Designing a minibinder against the DNA polymerase III chi subunit

The surface this binder covers is a short stretch of helix and the loop that follows it, where a few hydrophobic side chains lie among many acidic ones. It belongs to the chi subunit of DNA polymerase III from Ectothiorhodospiraceae. All structures and binding outcomes here are computer predictions, not measurements.

Target sequence: MTRVAFYLLAARDEQARRLFACRLARKVSRMGHHVHIHTPDAGSTDEMDRLLWTFEDIAFLPHGTDVNDPDSPVTVHDQAAPADRCDVLINLAPEVPEYFGRFERVADLVGGDATARARGRERYRFFKERGYPLEHHEIDP

Starting design, a 94-residue minibinder: SEEKVREYLEKMKEFDEELGERLIEFFEKAAELLPKEGREQFQEILAAKMGAVISIIEEEGLDPDSPEAKELYRELDEGVDAALKTMLKRAKKQ

The binder's third and fourth helices meet the target's hydrophobic W53, I58 and F60, and form salt bridges with its D49, R50, D66, D69 and D71. Each trial makes one mutation in the best design so far, initially the starting design, and is compared with it.

Binder K49, in helix 3, hydrogen-bonds to the backbone of target W53, E56 and A59 and rests against I58. What does K49N do?

Prediction: The design ranks worse, and K49 stays. The mutant cannot be placed on the target with confidence. Asparagine is probably too short to reach the backbone groups that lysine ties together.

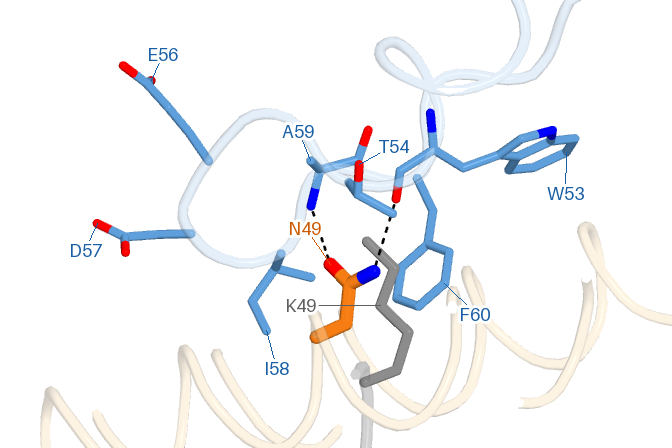
K49N, with the old side chain in gray, the new one in orange and target residues, including W53, E56 and A59, in blue. Each close-up shows one of several predicted models, with close polar atoms joined by dashes; a bond that most other predictions lack is treated as absent in the text.

Binder I56, in helix 3, only grazes target I58. How does I56L fare?

Prediction: The ranking is about the same, so I56 remains. Leucine makes no consistent target contact, which suggests that this position contributes little.

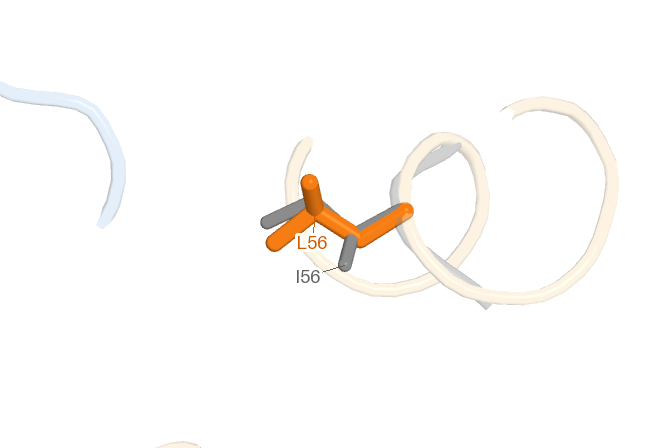
I56L, with the old binder laid onto the new pose and no target residue near enough to draw.

Binder A82, in helix 4, lies against target F60. What follows from A82L?

Prediction: Predicted affinity rises sharply, and A82L is carried forward. Leucine contacts target P62, while binder K49 gains a contact with target F60. The larger hydrophobic side chain probably covers loop surface that alanine cannot reach.

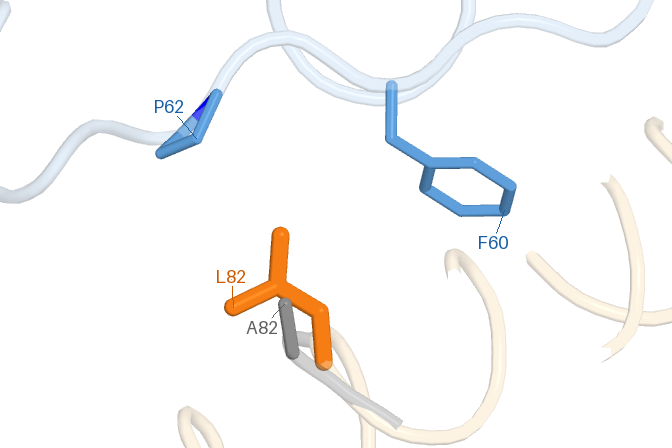
A82L with target F60 and P62.

Binder K89, in helix 4, forms salt bridges with target D69 and D71. What happens with K89I?

Prediction: The mutant is predicted to bind far worse and is set aside. Isoleucine keeps no steady hold on the target, presumably because a short, nonpolar side chain has little to offer these carboxylates.

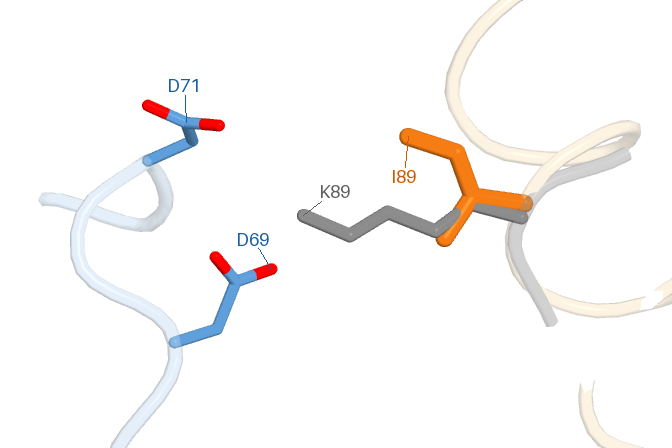
K89I with target D69 and D71.

Binder V53, in helix 3, sits against target I58. How does V53E compare?

Prediction: Predicted affinity is essentially unchanged, and valine stays. Glutamate only brushes target I58, while binder L76 picks up target F60. The two shifts may offset each other, or both may be minor.

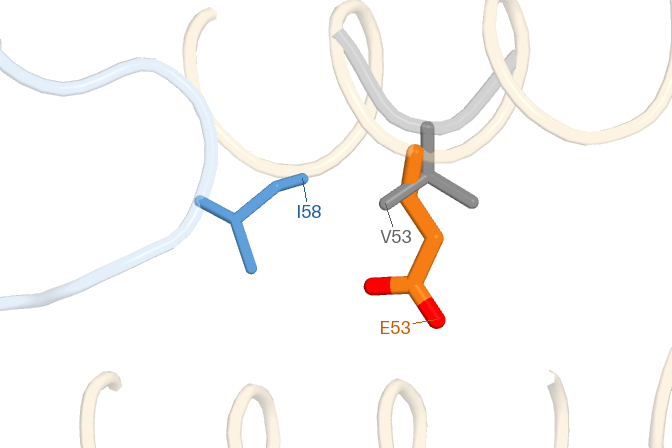
V53E with target I58.

Binder A83, in helix 4, contacts target W53. What is the effect of A83N?

Prediction: It ranks worse and is dropped. Asparagine touches target W53 and F60, binder V80 gains target F60, and binder L82 gains target W53. The added contacts do not explain the decline, but placing a larger, polar group between aromatic rings may be costly.

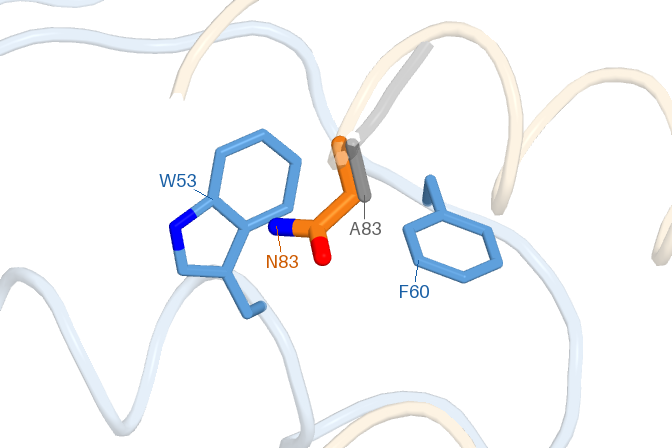
A83N with target W53 and F60.

Binder V53 still leans on target I58. Where does V53I rank?

Prediction: It ranks about level with the best design so far and is not adopted. Isoleucine keeps the contact with target I58, and binder L76 again reaches target F60. With glutamate and isoleucine both tolerated, this position seems permissive.

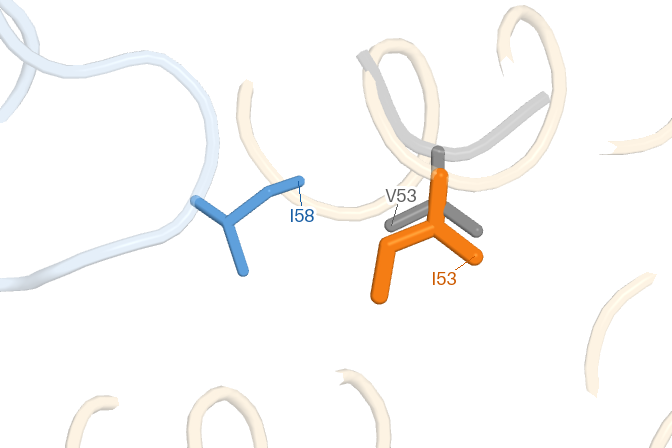
V53I with target I58.

Binder K89 pairs with target D69 and D71. What does K89T bring?

Prediction: Predicted affinity falls, so lysine is retained. Threonine finds no lasting target contact. Polarity alone apparently cannot replace lysine's reach and positive charge.

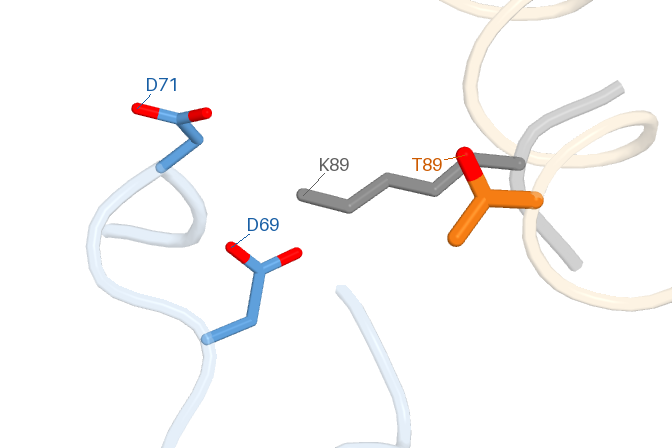
K89T with target D69 and D71.

Binder V80, in helix 4, makes only glancing contact with target F60. How does V80F turn out?

Prediction: The mutant is predicted to bind better and becomes the best design so far. The new ring packs against target F60, although binder V53 loses target I58. Contact between the two aromatic rings likely outweighs that loss.

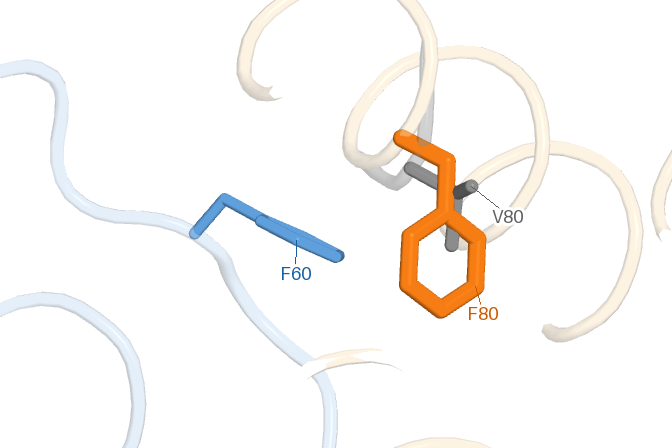
V80F with target F60.

Binder G79, in helix 4, also lies just within reach of target F60. What comes of G79F?

Prediction: The design ranks far worse, and glycine stays. Phenylalanine contacts target W53 and F60, and binder L82 gains F60, but binder I45 and K49 both lose that ring. K49 also trades its backbone hydrogen bond to target A59 for one to D57. The added bulk seems to disturb how helix 3 meets the loop.

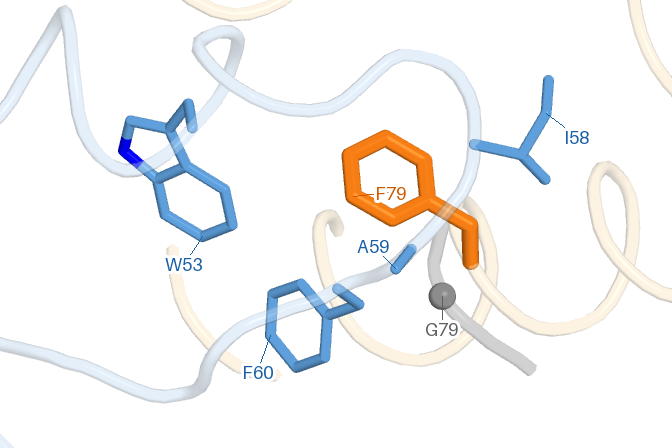
G79F with target W53, I58, A59 and F60.

With binder G79 still skimming target F60, what does G79L do?

Prediction: Predicted affinity falls steeply, and the mutation is discarded. No reliable bound arrangement emerges. Taken with G79F, this suggests that there is no room here for a large side chain.

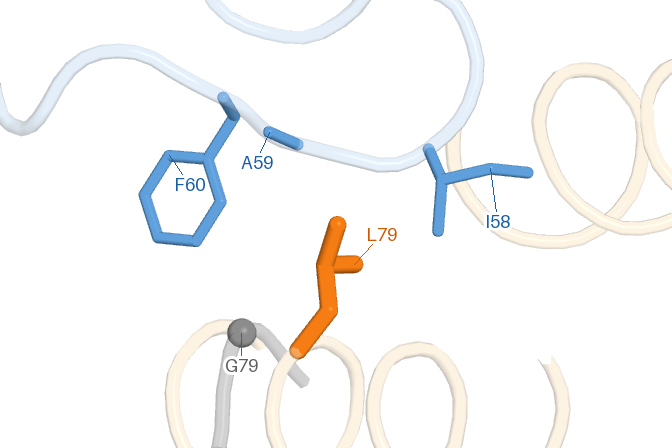
G79L with target I58, A59 and F60.

Binder M87, in helix 4, rests on target W53. How does M87E fare?

Prediction: It is predicted to bind worse, so methionine remains. Glutamate sits close to target D49, and binder I45 loses target F60. Binder L82, A83 and R90 gain contacts with target W53, F60 and D46, respectively. Repulsion between like charges and the loss of methionine's packing probably outweigh those gains.

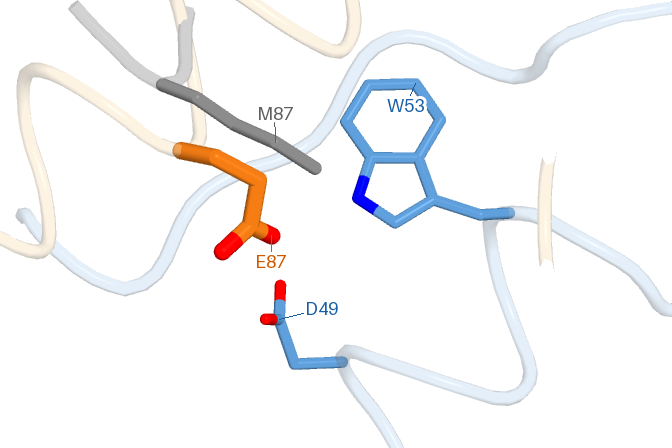
M87E with target D49 and W53.

Binder K89 bridges to target D69 and D71. What is the result of K89Y?

Prediction: The mutant ranks worse and is not kept. Tyrosine instead lies against target D66 and hydrogen-bonds to it. Like isoleucine and threonine it is uncharged, so the lost salt bridges are the likely common cause.

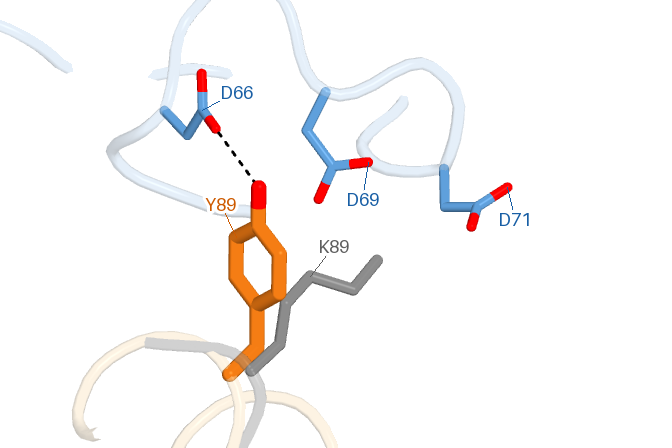
K89Y with target D66, D69 and D71.

Binder A83 sits against target W53. What happens with A83I?

Prediction: There is a large fall in predicted affinity, and alanine stays. Isoleucine touches target W53 and F60, but binder M87 loses W53, binder I45 loses F60, and binder Q41 loses a hydrogen bond to target D49. Since polar and nonpolar replacements both rank lower, size is probably the main constraint.

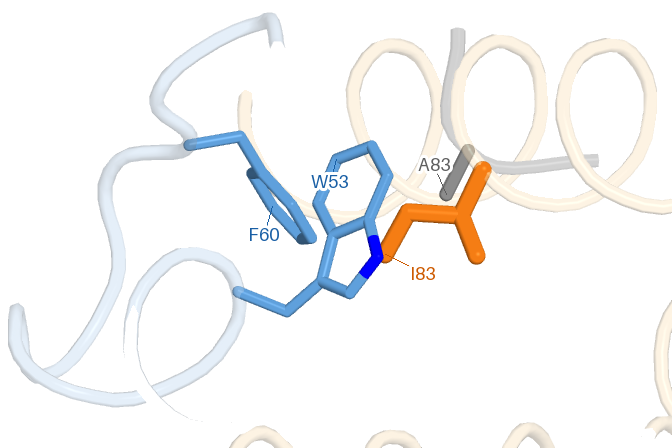
A83I with target W53 and F60.

Binder R90, in helix 4, forms a salt bridge with target D49. How does R90N compare?

Prediction: It ranks better and is carried forward. Asparagine gives up the salt bridge and only grazes target T65 and D66, while binder L82 gains packing against target W53 and binder K93 against target D66. Removing the bulky arginine may let the helix settle more favorably.

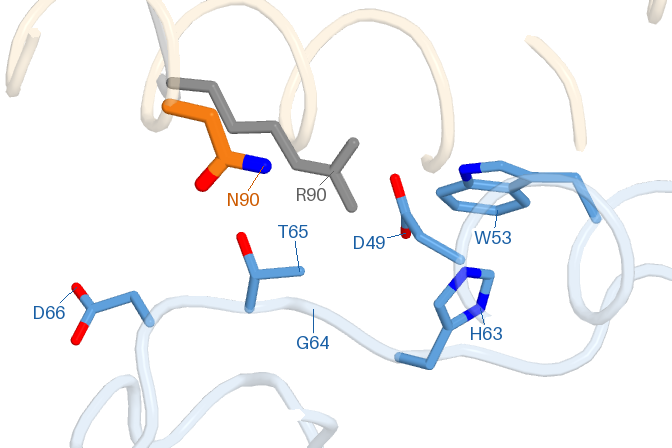
R90N with target residues including D49, T65 and D66.

Binder A52, in helix 3, touches target D57. What follows from A52R?

Prediction: The design is predicted to bind worse, so alanine is retained. Arginine forms a salt bridge with target D57 and lies against both D57 and I58. These contacts do not account for the result, though immobilizing a long, flexible side chain may cost more than it returns.

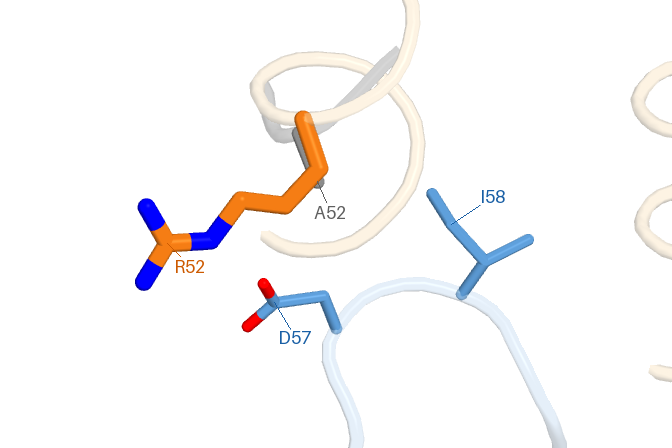
A52R with target D57 and I58.

Binder N90 lightly brushes target T65 and D66. What does N90K do?

Prediction: Predicted affinity rises, and N90K is kept. Lysine forms a salt bridge with target D49, while binder E44 loses its own with target R50. Arginine also pairs with D49, so charge cannot be the whole reason. Lysine may supply that pairing with a smaller tip that is easier to accommodate.

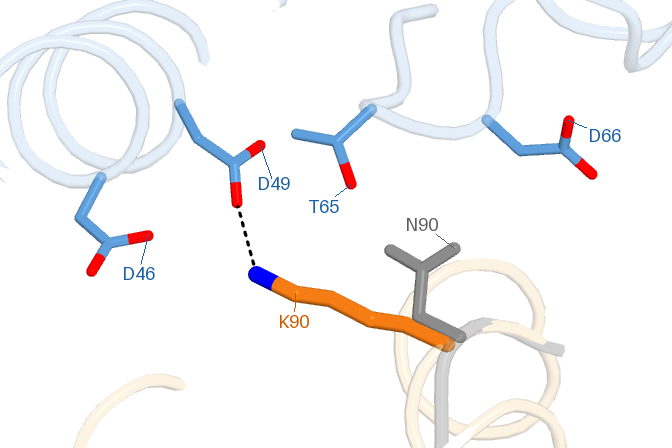
N90K with target D46, D49, T65 and D66.

The best design overall carries V80F, A82L and R90K, the last reached by way of asparagine. It ranks far better than the starting design, and its interface is predicted with confidence.

Final sequence: SEEKVREYLEKMKEFDEELGERLIEFFEKAAELLPKEGREQFQEILAAKMGAVISIIEEEGLDPDSPEAKELYRELDEGFDLALKTMLKKAKKQ

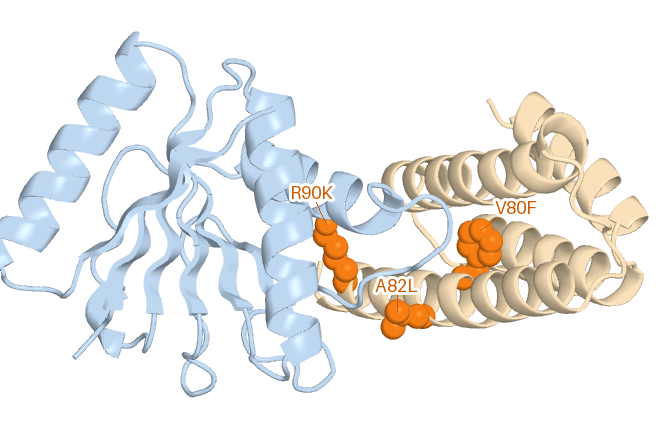
The final complex, with the target in pale blue, the binder in pale orange and side chains that differ from the start as orange spheres.

The predictions favor a binder that surrounds target W53 and F60 with well-fitted, mostly hydrophobic side chains. Binder I45, A83, T86 and M87 provide part of this cover, improved by an aromatic ring at position 80 against target F60 and a leucine at 82 against target W53 and P62. Binder L72 and E75 flank target I58, while positions 53 and 56 appear tolerant of the changes tried.

Around this core, the predictions favor lysines: binder K49 for the target's backbone, K89 for target D69 and D71, and K90 for target D49. Binder K93 pairs with target D66, although no trial tests its importance.

They disfavor enlarging binder G79 or A83, putting arginine at 52, placing an acidic side chain at 87 beside target D49, and replacing binder K49 or K89 with the uncharged residues tried. Extra contacts alone do not ensure higher predicted affinity, and added bulk is favored where it reaches the hydrophobic patch without pulling its neighbors off target W53 and F60.